# Fitting a minibinder to an AraC family regulator

This site on an AraC family transcriptional regulator from Burkholderiaceae poses a problem of mixed chemistry. Its helices and loops place hydrophobic side chains beside charges, amides and exposed backbone. A binder has to cover the greasy parts while compensating any polar group that it cuts off from water.

Target sequence, possibly one domain of the protein: MARAFLTHQQIFDQSVEHLLSQGGASLLPRGGGAYRGRCGGCPVGALVRPNDYRTSMEGVPVRFVIAEAVRIPGYMDAGVAALKRALLRARINIYSRETIELLSCLQNVHDVFGIWEWNDRLRSIARQFGLSTHSLMRAA

Starting minibinder, 78 residues: SEKEKLKAEIRAIYAKLIAEVDASDISDELKEAAKADLQKFLDGFLERVDKSWGFDFDLRVFQFTSAFNSIFNNYKKQ

Modelled complex:
Amino acid sequence: MARAFLTHQQIFDQSVEHLLSQGGASLLPRGGGAYRGRCGGCPVGALVRPNDYRTSMEGVPVRFVIAEAVRIPGYMDAGVAALKRALLRARINIYSRETIELLSCLQNVHDVFGIWEWNDRLRSIARQFGLSTHSLMRAA
Amino acid sequence: SEKEKLKAEIRAIYAKLIAEVDASDISDELKEAAKADLQKFLDGFLERVDKSWGFDFDLRVFQFTSAFNSIFNNYKKQ
């Protein structure tokens, strides 16, 4: 299929390569990770095509893509909609809860953990989702 | 201050979630390993709160809880 969704292994490998190449977090002034900031972005932001990025995405956790509407603050509605569109256009299966959970775990590596922890956290994610860690060995 | 309020909330949530770790059916060895990992996570998270210039309170609570559960899930699968 010309437009097949990325596999979990592809998502993981691209995220690993992005994080290790960037070598540091890209954070918003108010805290939290940036999808697209001055110094780069979170791994979810790296998957989004430049033309699909919208500033309304900033501050919206990727996990909110699978959240029920009544649980999402109303001021985030535009950002959630933009994120869903951008992810679909990036070949992400937003209808798969497991895919969004993988993205959320990867986003947390960037947004929540110090760079000294990134290798260990990425290996833990690989175990959780049954993924190869070959990309971590090559980037190390 | 807002930082002190957030840190107090995070520590309260941490205590409740640790009680869930203790109540889980994984081995005592895995509980000890998980709690060591989670303590390191808590310390780092609180440090980054102190170093931030601002934050959205509810989003930081969400991030903490989400990351805690992700860490714990790794121990539940062993």

All structures and effects on binding described here are computed predictions, not laboratory measurements. Each trial applies one or two mutations to the parent, meaning the best design so far.

## Helix 2 and the edges of the interface

Trial 1 makes D37L and F41I, and the binder is predicted to hold the target more loosely. In the parent's helix 2, Asp37 forms a salt bridge with target Arg121, and Phe41 rests on target Val112 and Phe113. The variant cannot be placed reliably, so its contacts are unknown. Losing the charge, the aromatic ring or both could be responsible.

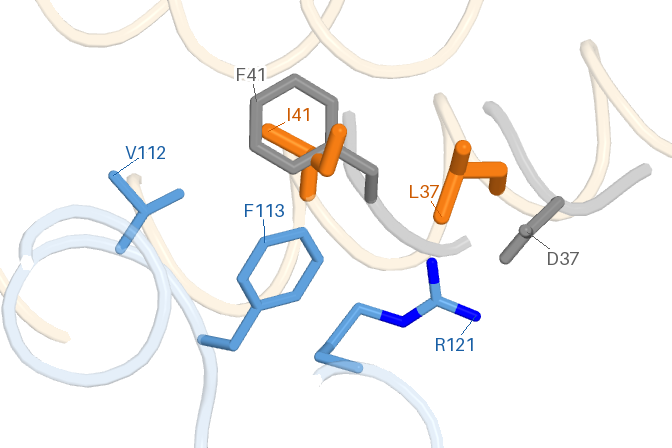
D37L and F41I near target Val112, Phe113 and Arg121, with old side chains gray, new ones orange and target residues blue. These views use one predicted model apiece and draw its polar contacts as dashes; a bond that most other predictions lack is treated as absent in the text.

In trial 2, the sequence containing D56N and R60K is modelled to bind about as tightly as the parent. Binder loop residue 56 grazes target Arg30 and Tyr75 as either acid or amide. Binder Arg60 brushes target Gly32 and Asp111, while lysine finds no lasting partner. Such marginal contacts probably leave little to lose, and the parent stays.

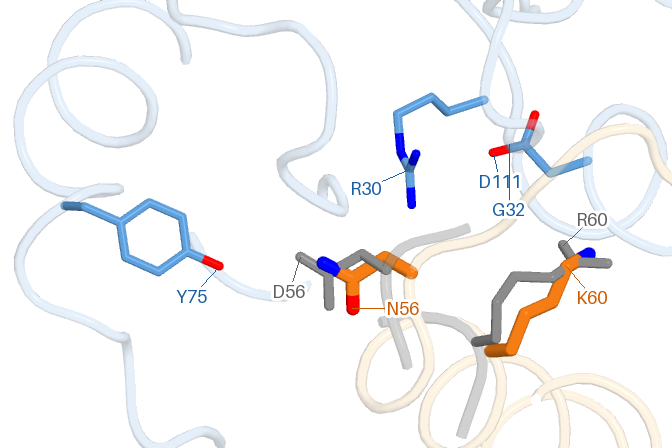
D56N and R60K with target Arg30, Gly32, Tyr75 and Asp111.

Consider D37E with K77L, trial 3. The pair hardly changes predicted binding and is not kept. Glutamate preserves the salt bridge to target Arg121, and leucine lies against target Gln128 as lysine does. Binder Ile71 loses touch with target Arg121, at no evident net cost.

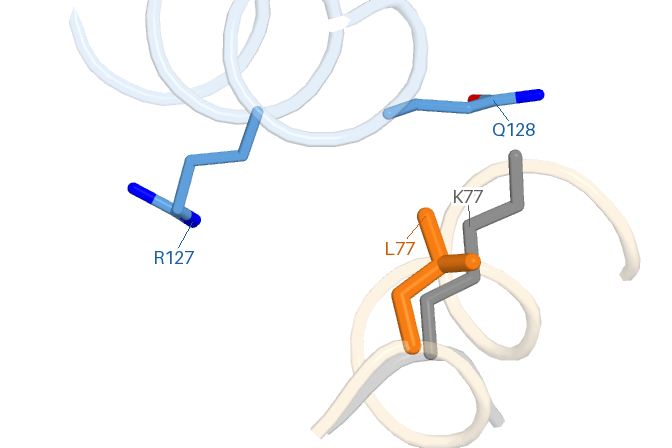
K77L beside target Arg127 and Gln128.

Per the model, binding after F41Y and G54Y in trial 4 moves downward. The parent's Phe41 covers target Val112 and Phe113, and its Gly54 skims target Arg30 and Gly31. No dependable arrangement emerges for the variant. A hydroxyl may suit the hydrophobic patch poorly, or the loop may need glycine's flexibility.

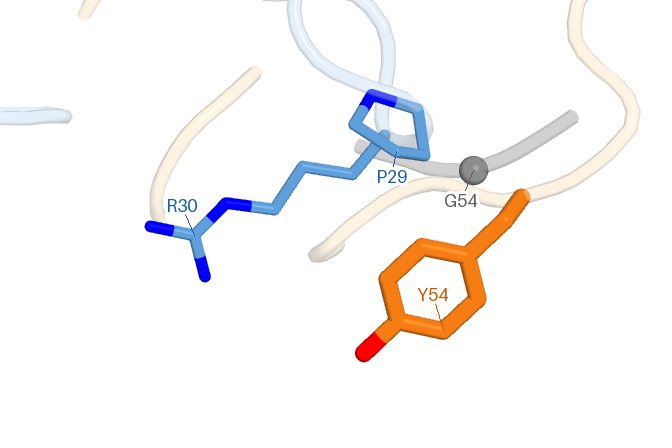
G54Y beside target Pro29 and Arg30.

## Facing the target's helices

As a result of S70V in trial 5, predicted affinity decreases. Ser70, in binder helix 3, lightly contacts target Cys105 and Gln128, and the valine variant's position on the target is uncertain. Valine cannot hydrogen bond through its side chain and branches close to the backbone, either of which might fit badly here.

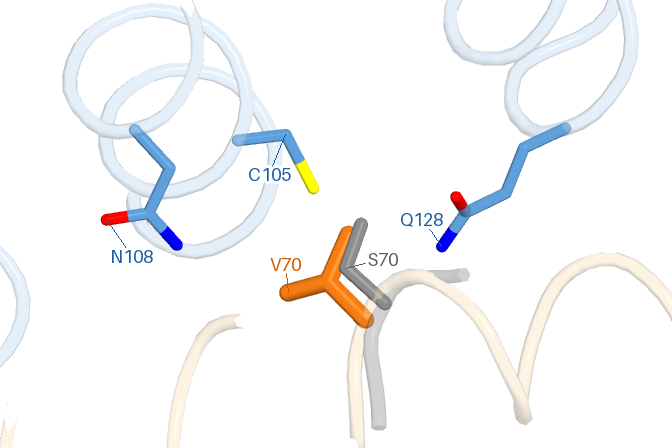
S70V among target Cys105, Asn108 and Gln128.

With D37E alone, in trial 6, the binder is expected to bind much like the parent, which stays in place. Both acids pair with target Arg121, suggesting that this flexible partner accommodates an extra methylene.

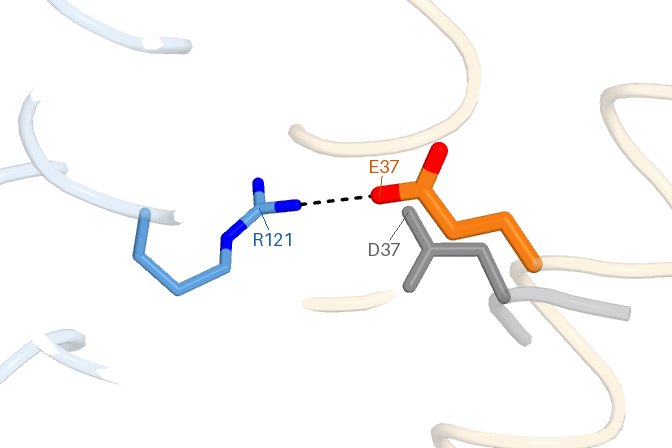
D37E opposite target Arg121.

In trial 7, the sequence containing S70N is predicted to bind more tightly. Where serine makes only glancing contact, asparagine settles against target Cys105 and hydrogen bonds to target Asn108, although binder Phe55 loses its backbone hydrogen bond with target Arg30. Taken with the valine result, this suggests that the position rewards polar reach more than bulk alone. S70N is carried forward.

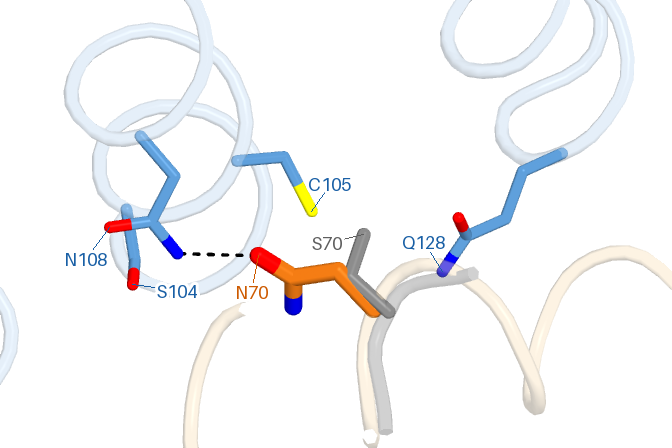
S70N with target Ser104, Cys105, Asn108 and Gln128.

Take A67D, trial 8. It greatly hurts predicted binding. Binder Ala67 sits against target Val112 and Phe113, and the aspartate variant yields no trustworthy complex. A likely reason is that a carboxylate here would have to shed water in a tight hydrophobic space with no countercharge.

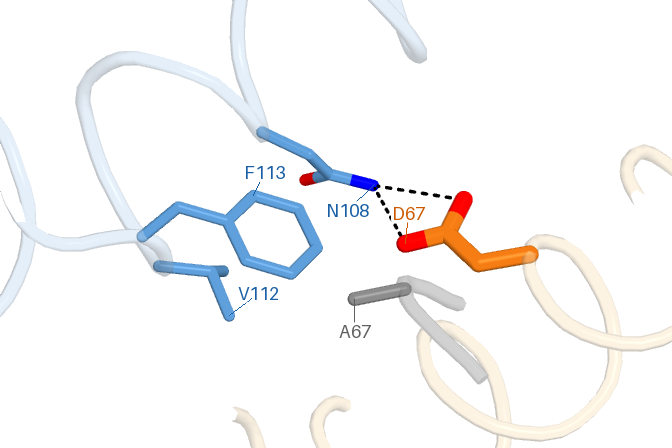
A67D beside target Asn108, Val112 and Phe113.

## The binder's loop and the polar side of helix 3

Modelled binding after S52M and W53E in trial 9 moves sharply upward. Neither of the parent's loop residues engages the target consistently. Now Met52 lies over target Arg30 and Gly31, while Glu53 meets target Pro29 and forms a backbone-to-backbone hydrogen bond with it. Binder Arg48 adds hydrogen bonds to the backbone of target Asp111 and Phe113, though binder Ala67 leaves target Phe113.

The new bond at position 53 does not use the carboxylate, so the gain may reflect a better-seated loop more than added charge. Neither mutation can be credited alone, and both join the parent.

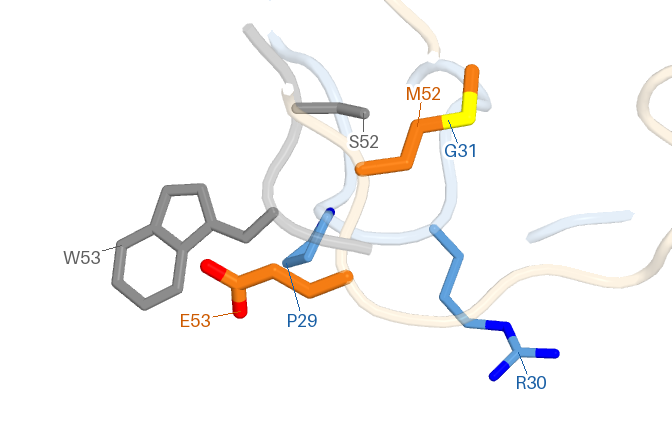
S52M and W53E along target Pro29, Arg30 and Gly31.

With S66D and K77T in trial 10, computed affinity increases. Binder Ser66 hydrogen bonds to target Asn108. Aspartate keeps that bond, adds one to target Ser104 and forms a salt bridge with target Arg63. Thr77 retains lysine's contact with target Gln128. Nearby, binder Asn73 gains a hydrogen bond to target Glu101, and binder Asn74 bonds to target Gln128 and the Ser124 backbone.

An acid among hydrogen bond donors and a positive charge is an appealing explanation, but threonine may contribute too. Both mutations are carried forward.

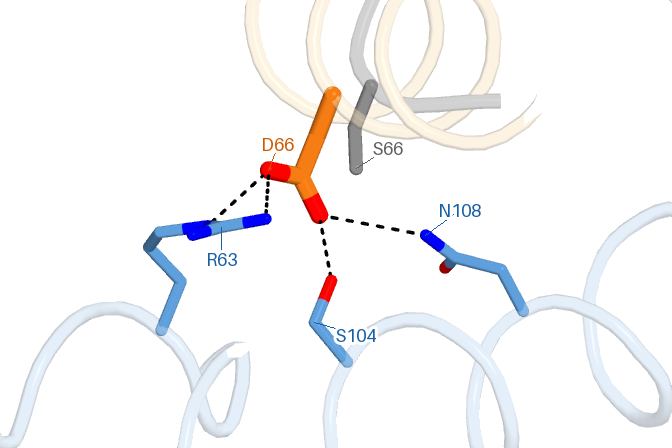
S66D with target Arg63, Ser104 and Asn108.

Trial 11 makes E53D and D56E, and predicted binding stays about level with the parent's. Asp53 keeps the backbone bond to target Pro29. Binder residue 56 trades a hydrogen bond with target Tyr75 for a salt bridge with target Arg30. Binder Phe55 also reaches that arginine, while binder Leu59 loses target Pro61. These exchanges seem to cancel, and neither mutation is kept.

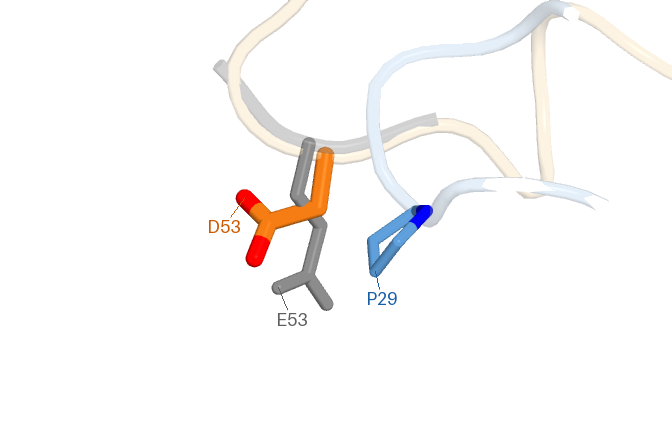
E53D next to target Pro29.

## Along the face of helix 3

In trial 12, the sequence containing F62L and I71F is predicted to bind far more loosely. Binder Phe62 spans target Pro61, Arg63, Phe64 and Val70, of which leucine reaches only Phe64. Phe71 keeps isoleucine's contact with target Phe113 and adds target Arg121, whose salt bridge to binder Asp37 disappears. Removing one ring may leave a gap, while adding the other may disturb a neighbour.

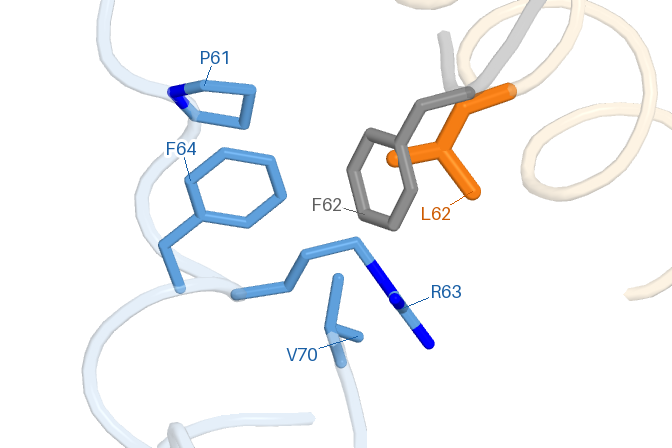
F62L with target Pro61, Arg63, Phe64 and Val70.

Now consider I71V with N74H, trial 13. Together they badly hurt modelled binding. Valine still touches target Phe113. Histidine keeps the bond to the target's Ser124 backbone and adds one to its side chain, contacting target Arg127 but giving up asparagine's bond to target Gln128. Farther away, binder Asp37 loses its salt bridge and binder Phe41 leaves target Val112. The local contacts do not readily explain so large a drop; helix 2 may have shifted.

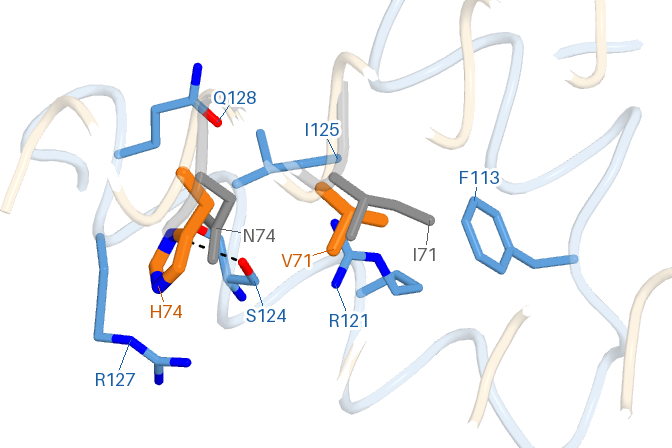
I71V and N74H with target Phe113, Arg121, Ser124, Ile125, Arg127 and Gln128.

Per the model, binding after Q63Y and A67T in trial 14 moves steeply downward. Both binder positions retain contact with target Val112. Tyrosine adds target Pro61, while threonine adds target Phe113 and a hydrogen bond to target Asn108. However, binder Glu53 and Arg60 lose their bonds to the backbone of target Pro29 and Arg30, respectively. The larger side chains may gain local contact at the expense of the fit along the target's loop.

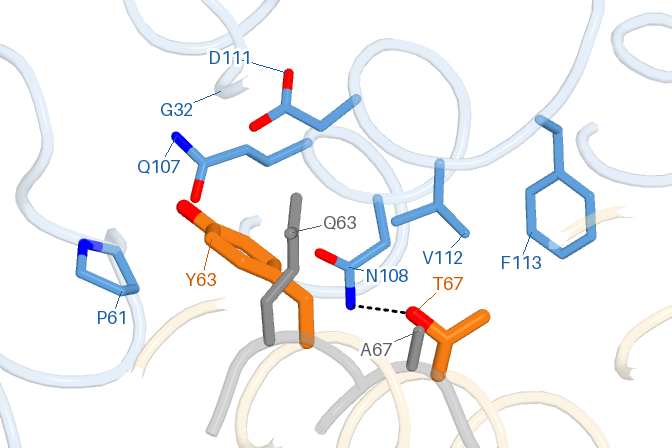
Q63Y and A67T near target Pro61, Asn108, Asp111, Val112 and Phe113.

As a result of Q63T in trial 15, predicted affinity decreases greatly. Binder Gln63 rests against target Val112, which threonine scarcely reaches. Binder Arg60 also loses its hold on the backbone of target Arg30 and Gly31, and new bonds from binder Asn70 to target Arg63 and Ser104 do not compensate. This single mutation suggests that glutamine's long, slender shape helps seat this end of the helix.

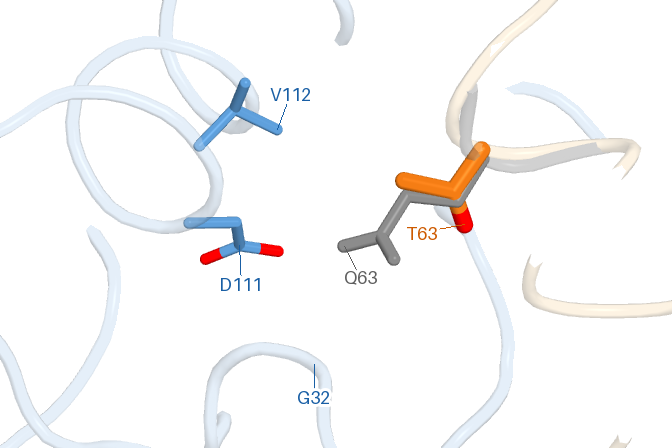
Q63T with target Gly32, Asp111 and Val112.

## Charged contacts and the start of helix 3

Trial 16 makes I13T and D37E, and the binder is expected to hold the target more loosely. Position 13, in binder helix 1, makes no persistent target contact in either form, and Glu37 keeps the bridge to target Arg121. Yet binder Arg60, Asn73 and Thr77 each lose an interaction with the target. Since D37E alone is neutral on an earlier parent, suspicion falls on I13T, which might unsettle the binder's own fold.

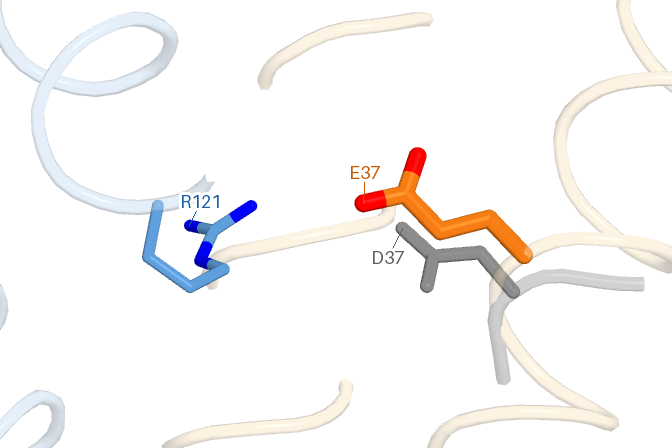
D37E beside target Arg121.

In trial 17, the sequence containing Q63N and D66E is computed to bind much more loosely. Asn63 still meets target Val112. Glu66 keeps target Arg63 and Ser104 as partners but loses aspartate's bond to target Asn108. In the binder's loop, Glu53 and Asp56 lose their bonds to target Pro29 and Tyr75. Both mutations preserve the functional group, so side-chain length probably matters at one or both positions.

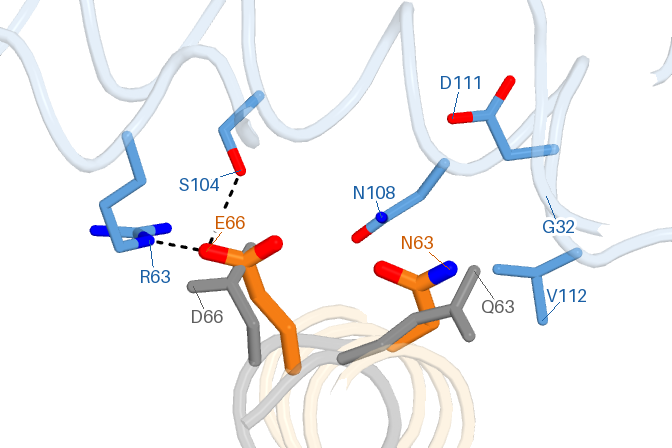
Q63N and D66E with target Gly32, Arg63, Ser104, Asn108, Asp111 and Val112.

Take E53P with R60M, trial 18. The pair hurts predicted binding. Proline, which has no backbone NH, loses the bond to target Pro29. In this parent, Arg60 hydrogen bonds to the backbone of target Arg30 and Gly31, whereas methionine only brushes them. Both mutations remove hydrogen bond donors facing the target's loop, so either could explain the decline.

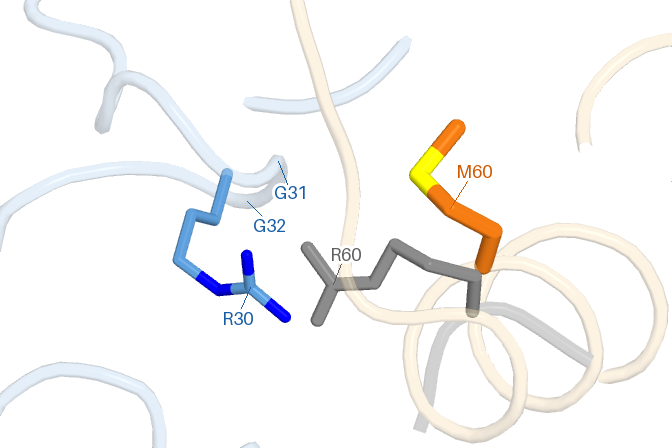
R60M along target Arg30, Gly31 and Gly32.

Modelled binding after L59F and D66E in trial 19 moves far downward. Binder Leu59 nestles among target Pro61, Phe64 and Met76, but phenylalanine lies against target Gly31 and Gly32 instead, perhaps because it cannot fit the original space. Glu66 again loses target Asn108, and binder Met52 and Glu53 lose contacts with the target's loop. Its presence in trial 17 as well makes D66E suspect, though it is never tested alone.

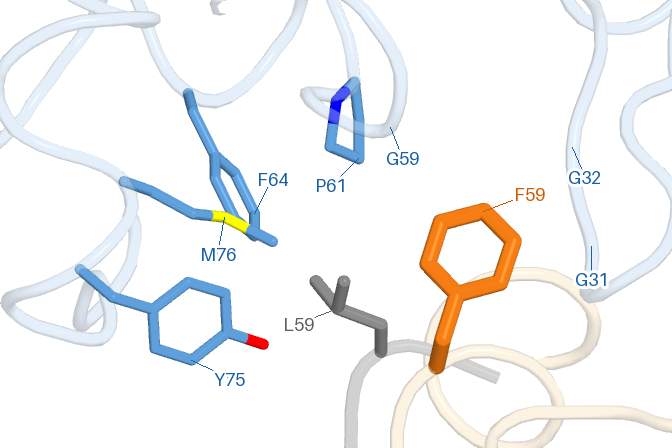
L59F with target Gly31, Gly32, Pro61, Phe64 and Met76.

## The interface as a whole

The best design comes from trial 10. It carries S52M, W53E, S66D, S70N and K77T, and is predicted to bind far better than the starting minibinder.

Final sequence: SEKEKLKAEIRAIYAKLIAEVDASDISDELKEAAKADLQKFLDGFLERVDKMEGFDFDLRVFQFTDAFNNIFNNYKTQ

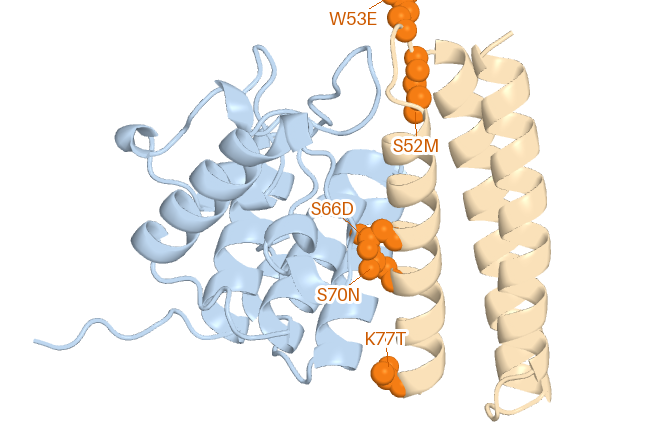
The final complex, with the target pale blue, the binder pale orange and the side chains changed by S52M, W53E, S66D, S70N and K77T as orange spheres.

The predictions favor a binder that covers two hydrophobic patches with closely fitted side chains. Binder Leu59 and Phe62 cover the region around target Pro61 and Phe64. Binder Phe41, Gln63, Ala67 and Ile71 surround target Val112 and Phe113, with a long side chain preferred at 63 and a small, uncharged one at 67.

Alongside these, the predictions favor short polar groups on helix 3: Asp66 facing target Arg63, Ser104 and Asn108, and asparagines at binder positions 70, 73 and 74. The target's loop is best met by the pairing of Met52 with an acidic residue at 53, together with Arg60 bonding to the target's backbone. Either acid appears to serve at binder position 37, and position 77 seems tolerant.

The predictions argue most directly against aspartate at binder position 67, threonine at 63 and valine at 70. Paired mutations also counsel against resizing residues 59, 62, 66 and 71, replacing Phe41 or Asn74, or removing the donors that face the target's loop. A new local contact is worth having only if the rest of the modelled interface stays well seated.